The target is the bacterial acyl-CoA thioester hydrolase YbgC.

Target sequence: MDQSYDSGRNGTLDYVDTPIRVRYADTDTMHVVYYGTYPVYFEVGRAEYMRTKGFTYREFESSGYHLVVVSMEAKYHGSAAYDDLLTVRTRISELKSRGLTFHYEIYRDGSLIVEGKTKHICTNSDKKTVVMPSPLLDLLRDVCSQ

Starting minibinder: SPDLEESSDPNSKYVLVVVLLIDNDLPVGVYPNVLDVTVKVEQEYVDGELKVTITVEYKGKTWKRIAKLEDFEKLADGVYVFYAKFYLDSPSSN

A model of the two together, with the target as the first chain:
């Protein structure tokens, strides 16, 4: 119960900021980030979010579970270029026993350039949708205070 | 990209969406030549059959494309790709 989750959709106390330096591999021949790269930045953000909470995808998957991406949404307000330092702000916007939704904001010099969401369901090794195992579900419920 | 936005091609506004299907993942490439566009890609199985829905929203208009597995090009075992180009000056879809 160290954090509360505001159901009113105002900013939350549980977000994690992840810095990303834009690499040549992320950019087109004009050194501008491919817009298709931003979902990769979302993945970096959610992986670091979970690591900050004491959980890694690698350990989770080694136990025979996967958080499968079933939806990606992105709104593109601006752009970035090689060597820009971006901040990926990640939080959980919805939590259910079998899945969750992450919300992302990507900033360049304090300006929001991309906003996004990814929706995930938990599957077992047989690719069936299951309730997220403890300790993950307990951890996430504590983070979201619901 | 910024140079597409800066050069602004007033004759054609579009979004190219590339959907890859790989086990347990939904990699998506999105390539607009305008800003302030929203793209959503969803996958689900309806009666055991894959349904991918691509939704583009721009200036209050919405375009939608639905793809089934047979609409994808197989690149390798377990790897499929679908390309959808949305012309934002066209009539919106239902």
């Amino acid at each position: 119960m160290d954090q509360s989750y505001d159901s009113g959709r105002n900013g939350t106390l549980d977000y994690v900021d992840t810095p990303i330096r834009v690499r040549y591999a992320d950019t087109d021949t004009m050194h501008v980030v491919y817009y298709g790269t931003y979902p990769v930045y979302f993945e970096v953000g959610r992986a670091e979010y979970m690591r900050t909470k004491g959980f890694t995808y690698r350990e989770f998957e080694s136990s025979g579970y996967h958080l499968v991406v079933v939806s990606m949404e992105a709104k593109y307000h601006g752009s970035a270029a090689y060597d820009d330092l971006l901040t990926v702000r990640t939080r959980i916007s919805e939590l259910k026993s079998r899945g969750l939704t992450f919300h992302y904001e990507i900033y360049r010099d304090g300006s929001l350039i991309v906003e996004g969401k990814t929706k995930h369901i938990c599957t077992n090794s047989d690719k069936k949708t299951v309730v997220m195992p403890s300790p993950l579900l307990d951890l996430l419920r504590d983070v979201c205070s619901q | 990209s910024p140079d597409l936005e800066e050069s602004s091609d007033p004759n054609s506004k579009y979004v190219l969406v590339v959907v890859l299907l790989i086990d347990n993942d939904l990699p998506v490439g999105v390539y607009p030549n305008v800003l302030d566009v929203t793209v959503k890609v969803e996958q689900e199985y309806v009666d055991g059959e894959l349904k991918v829905t691509i939704t583009v929203e721009y200036k209050g208009k919405t375009w939608k494309r639905i793809a089934k597995l047979e609409d994808f090009e197989k690149l390798a075992d377990g790897v499929y790709v679908f390309y959808a180009k949305f012309y934002l000056d066209s009539p919106s879809s239902n």

All structures and binding outcomes here were predicted by computation, and none was measured.

## Round 1: S1D, D3T, K40E

According to the structural model, S1D, D3T and K40E together sharply decreased binding. No reliable bound arrangement emerged. Binder positions 1 and 3 had made no lasting contacts, but Lys40, in the binder's third strand, had rested against target Glu73. Putting another negative charge beside that glutamate plausibly caused repulsion, although K40E was never tested alone.

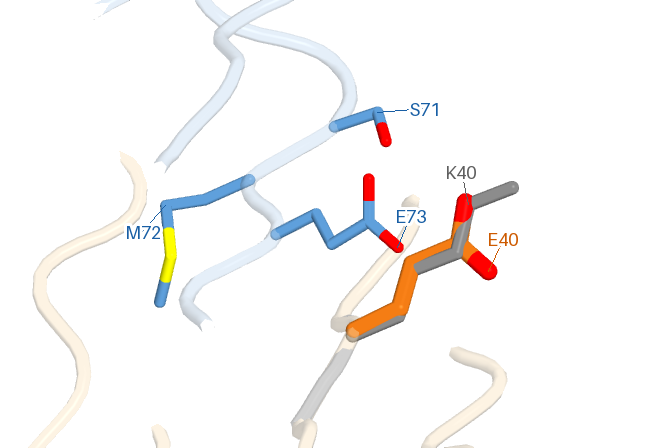
K40E near target Ser71, Met72 and Glu73, with the old side chain gray, the new one orange and the target blue. Dashes in these pictures mark polar contacts in a single prediction; the text goes by what most predictions agree on, which may be fewer bonds.

## Round 2: Q43W

With Q43W, the binder's predicted hold loosened. In the third strand, Gln43 had hydrogen-bonded to the backbone of target Val69, and had both touched Val70 and paired with its backbone. Tryptophan kept all of this and added contact with target Val69 and Ser71, so the contacts did not explain the loss.

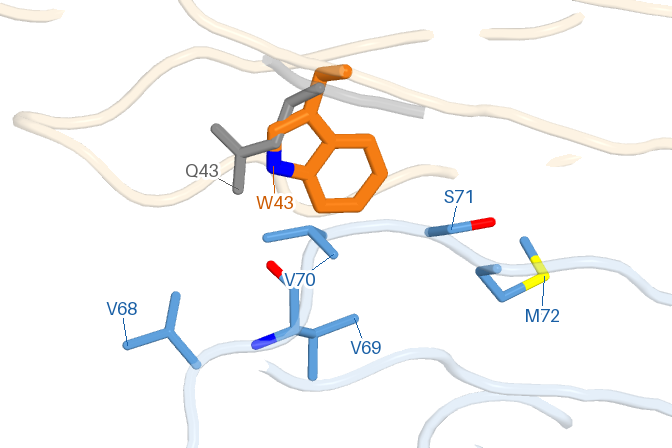
Q43W beside target Val68 through Met72.

## Round 3: D23S, V39M, Q43I

For the D23S, V39M and Q43I variant, computed binding strength shrank greatly. Binder Ser23 lost a faint contact with target Lys127, while Met39 kept its backbone bond to target Ala74 and reached Tyr76. Ile43 retained only the backbone bond to target Val70. Its side chain cannot hydrogen-bond to Val69, which may have contributed.

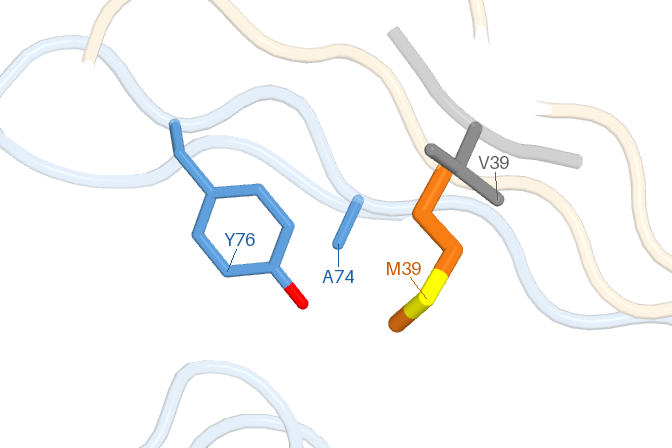
V39M with target Ala74 and Tyr76.

## Round 4: L26I, D36Q, V37T

The prediction was that L26I, D36Q and V37T made the binder worse at holding the target. Ile26, in the second strand, still lay against target Val69, and binder positions 36 and 37 kept their backbone bonds to target Tyr76. Gln36 bonded to the backbone of target His77, where aspartate had bonded to the side chain. These small differences offered no clear cause.

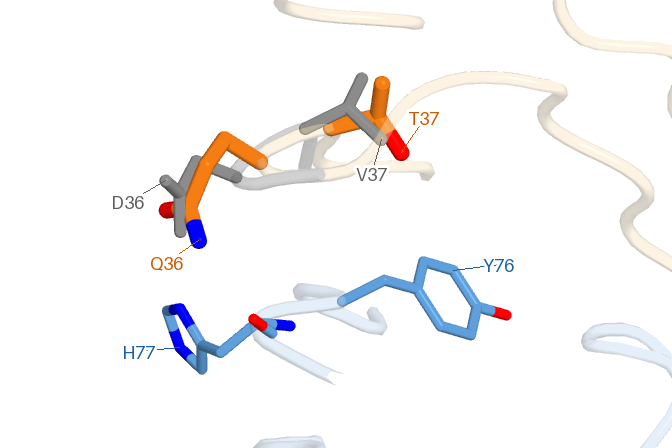
V37T and D36Q next to target Tyr76 and His77.

## Round 5: L26R, L35E, D36Q

In the model, L26R, L35E and D36Q greatly decreased binding. The complex could no longer be placed with confidence. Binder Leu26 had covered target Val69, and Leu35, in the loop between the second and third strands, had leaned on target His77 and Gly78. Burying a charge is costly, so replacing both leucines with charged residues was a likely problem.

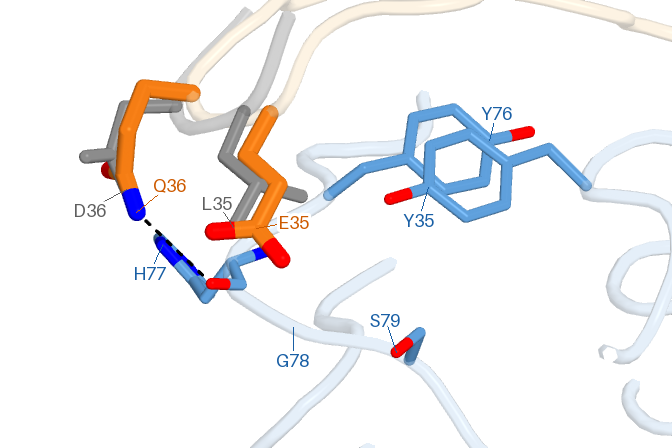
L35E and D36Q near target Tyr35, Tyr76, His77 and Gly78.

## Round 6: Q43F

With Q43F present, the modelled grip weakened. Phenylalanine kept the backbone pairing and side-chain contact with target Val70 but lost the hydrogen bond to Val69. That bond could not be the whole story, since tryptophan had kept it and also lost ground. Perhaps this site suited a slim, polar side chain better than a bulky ring.

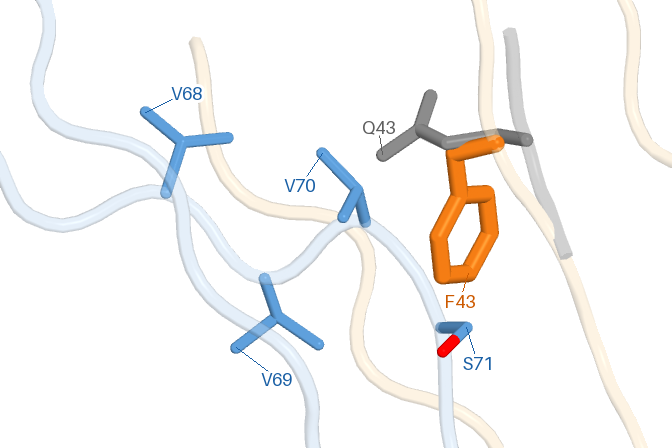
Q43F beside target Val68 through Ser71.

## Round 7: N24Q, D36Y, V39M

For N24Q, D36Y and V39M combined, predicted binding fell steeply. Binder residue 24 left target Val68 to touch Lys127 and bond to its backbone. Tyr36 lay against target His77 without aspartate's hydrogen bond, and Met39 reached target Met72. New hydrogen bonds also formed to target Val69 and Ser71, so the contacts gave no obvious reason for the drop. V39M had now appeared in two large losses, but never alone.

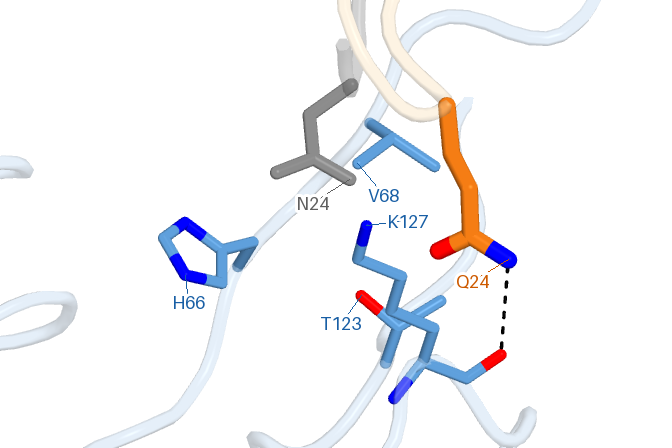
N24Q among target His66, Val68, Thr123 and Lys127.

## Round 8: D25E, Y31P, P32Q

According to the prediction, D25E, Y31P and P32Q left the binder far worse at holding on. No dependable complex was found. In the binder's second strand, Asp25 had only grazed target Val69, whereas Tyr31 and Pro32 had sat against target Tyr34 and Tyr35. Proline at 31 removed an aromatic ring and a backbone NH, which could have disrupted both the contact and the strand.

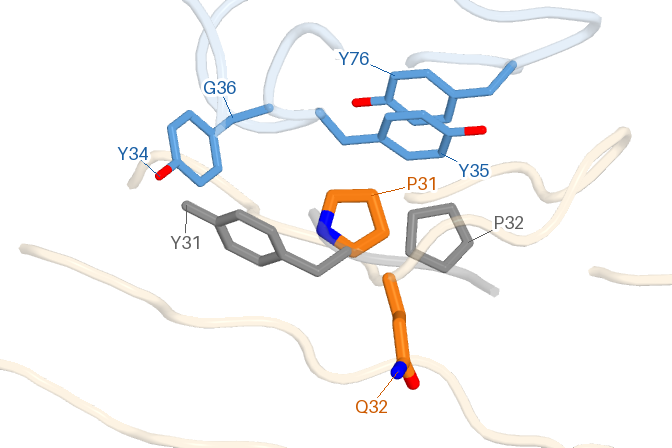
Y31P and P32Q near target Tyr34, Tyr35, Gly36 and Tyr76.

## Round 9: P2A, L26V, E42D

The model indicated that P2A, L26V and E42D decreased binding. Binder position 2 stayed clear of the target. Asp42 gained a hydrogen bond to target Ser71, but the shorter Val26 hardly reached target Val69. Reduced hydrophobic contact there may have outweighed the new bond.

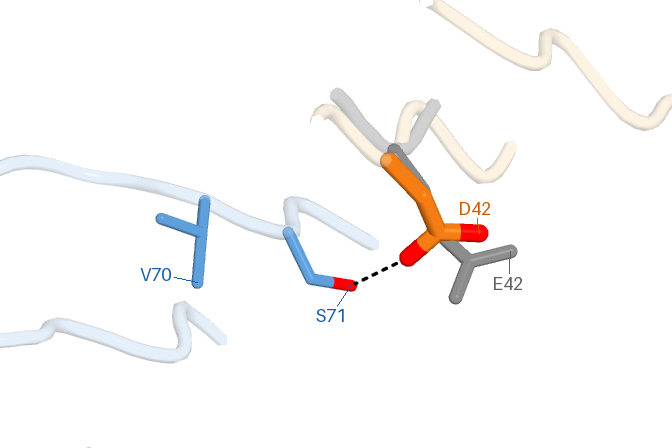
E42D with target Val70 and Ser71.

## Round 10: S1T, P32R, V37I

With S1T, P32R and V37I, the expected hold slackened. Binder Thr1 made no lasting contact, and Ile37 kept the backbone bond to target Tyr76. Arg32 gave up proline's contact with target Tyr35, although binder Val30 now touched that ring. Binder Leu35 and Asp36 also lost their contacts with target His77. A long, charged side chain at 32 may have suited this aromatic patch poorly.

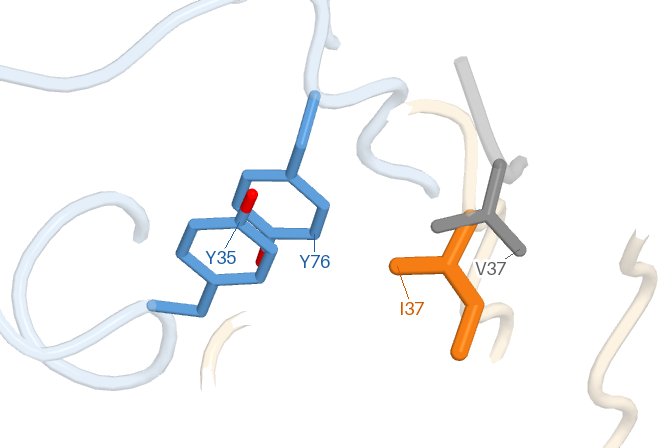
V37I near target Tyr35 and Tyr76.

## Round 11: D25S, P32L, D36G

For the D25S, P32L and D36G variant, predicted binding strength grew substantially, and it became the new baseline. Binder Leu32 touched both Tyr35 and Tyr76 of the target, where proline had touched only Tyr35. Binder Val30 and Leu35 also closed in on that tyrosine, suggesting a more complete hydrophobic cluster.

Binder Gly36 kept the backbone bond to target Tyr76 but gave up the bond to His77, which was evidently dispensable here. Ser25 still only brushed target Val69, and binder Asn24 gained a hydrogen bond to target His66. Removing two negative charges may also have helped, so no single mutation could take the credit.

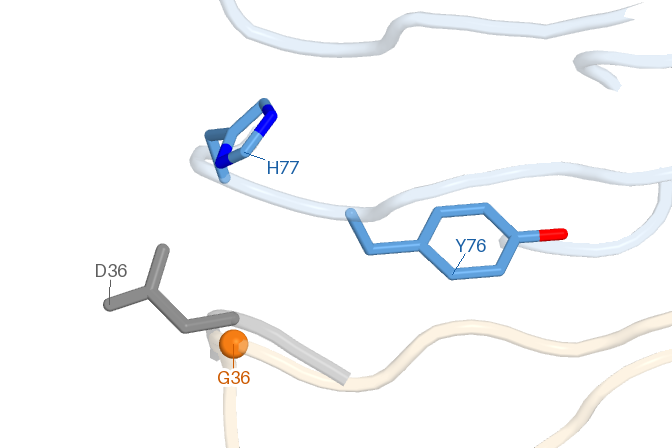
D36G beside target Tyr76 and His77.

## Round 12: P27V

According to the prediction, P27V made the binder better at holding the target, and it was added to the baseline. Neither residue at this second-strand position made lasting target contact, but the neighbors shifted. Binder Ser25 settled against target Val68 and bonded to the backbone of Val69, while Leu26 formed a backbone pair with Val69. Binder Asn24 let go of target His66.

Valine favors strands and has the backbone NH that proline lacks, so it probably let this strand align better. Similar bonds had appeared in round 7, however, so they were no guarantee of improvement.

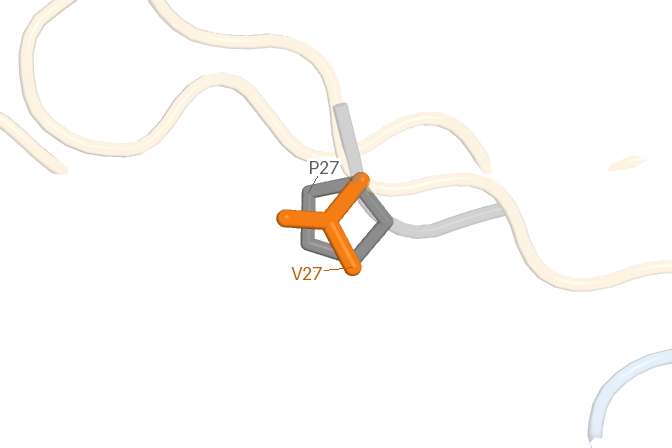
P27V, with no target residue close enough to be drawn.

## Round 13: L35I

In the structural model, L35I left binding essentially unaffected, and the baseline stayed. The binder's loop leucine had touched target Tyr35, Tyr76, His77 and Gly78, while isoleucine kept only the last two. A similarly sized hydrophobic residue apparently sufficed, even without reaching the tyrosines.

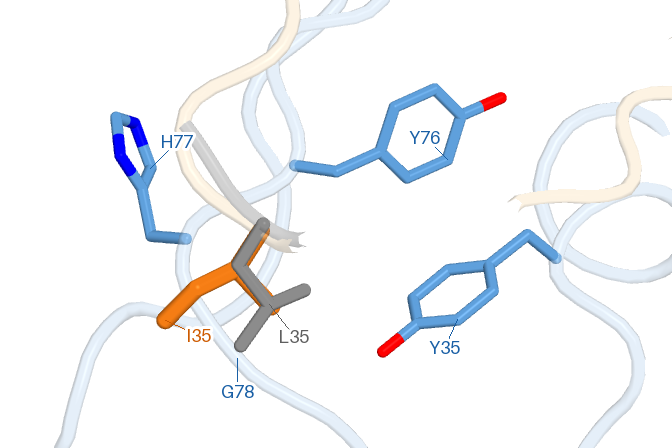
L35I with target Tyr35, Tyr76, His77 and Gly78.

## Round 14: E42T

With E42T, the predicted grip held about steady, and the mutation was not kept. Like glutamate, binder Thr42 rested against target Ser71, and it added a hydrogen bond there. That bond brought no clear benefit, perhaps because it merely replaced bonds to water.

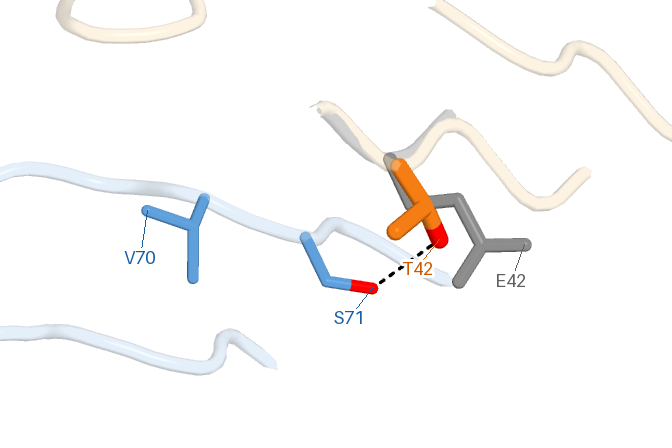
E42T next to target Val70 and Ser71.

## Round 15: S25A, L35K, V37L

For S25A, L35K and V37L together, computed binding dropped far below the baseline. Without a hydroxyl, binder Ala25 lost the bond to target Val69 and scarcely touched Val68. Lys35 only skimmed the four target residues that leucine had contacted. Leu37 added contact with target Tyr76, but this seemingly could not offset the two weakened sites.

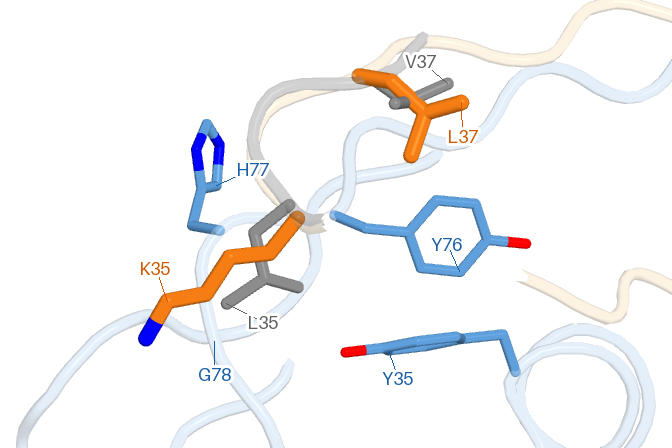
L35K and V37L near target Tyr35, Tyr76, His77 and Gly78.

## Round 16: G29R, L32P, L35Y

G29R, L32P and L35Y were predicted to make the binder worse at holding the target. Binder Arg29 and Tyr31 gained contact with target Gly36, and the new tyrosine at binder position 35 hydrogen-bonded to target Ser79. However, binder positions 32, 35 and 39 all lost contact with target Tyr76, and Val30 left target Tyr35. The cluster that had grown in round 11 partly came apart, which probably mattered more than the additions.

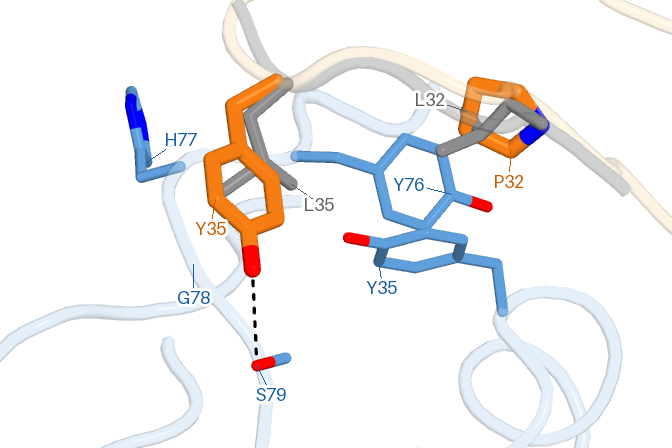
L35Y and L32P with target Tyr35 and Tyr76 through Ser79.

## The overall design

The best design came from round 12. It carried D25S, P27V, P32L and D36G and was predicted to bind far better than the start, with a confidently modelled interface.

Final sequence: SPDLEESSDPNSKYVLVVVLLIDNSLVVGVYLNVLGVTVKVEQEYVDGELKVTITVEYKGKTWKRIAKLEDFEKLADGVYVFYAKFYLDSPSSN

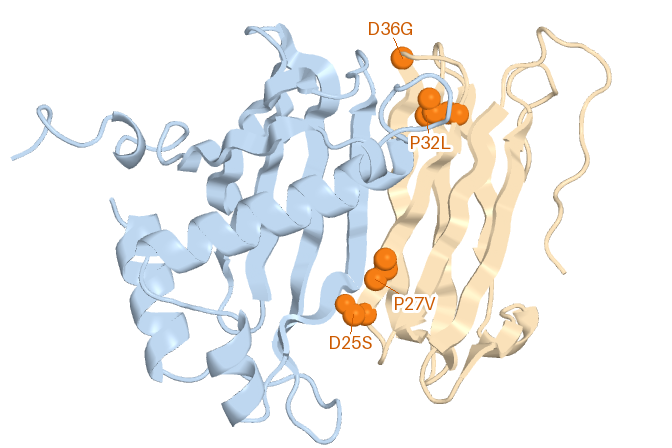
The whole final complex, with the target pale blue, the binder pale orange and the side chains that differ from the start as orange spheres.

The predictions favored a binder that paired its backbone with the target's strand. Binder positions 36, 37, 39, 41 and 43 bonded to target Tyr76, Ala74, Met72 and Val70, while Leu26 bonded to target Val69 and Val30 to target Gly36. Strand-friendly valine did better than proline at binder position 27.

The favored side chains were largely hydrophobic: binder Val30, Leu32 and Leu35 around target Tyr35 and Tyr76, Tyr31 against target Tyr34, Leu26 over target Val69 and Val28 against target Met72. The best design also had glycine at 36, lysine at 40 beside target Glu73, and polar Ser25 and Gln43 bonding to the backbone of target Val69. Isoleucine at 35 and threonine at 42 were tolerated.

The clearest thing to avoid was a large aromatic residue at binder position 43. Charges at 26, 32 or 35, glutamate at 40, proline at 31 and methionine at 39 also accompanied predicted losses, though only in combination with other mutations. Extra contacts alone often brought no predicted gain, and the designs that did best combined backbone pairing with close packing around the target's tyrosines.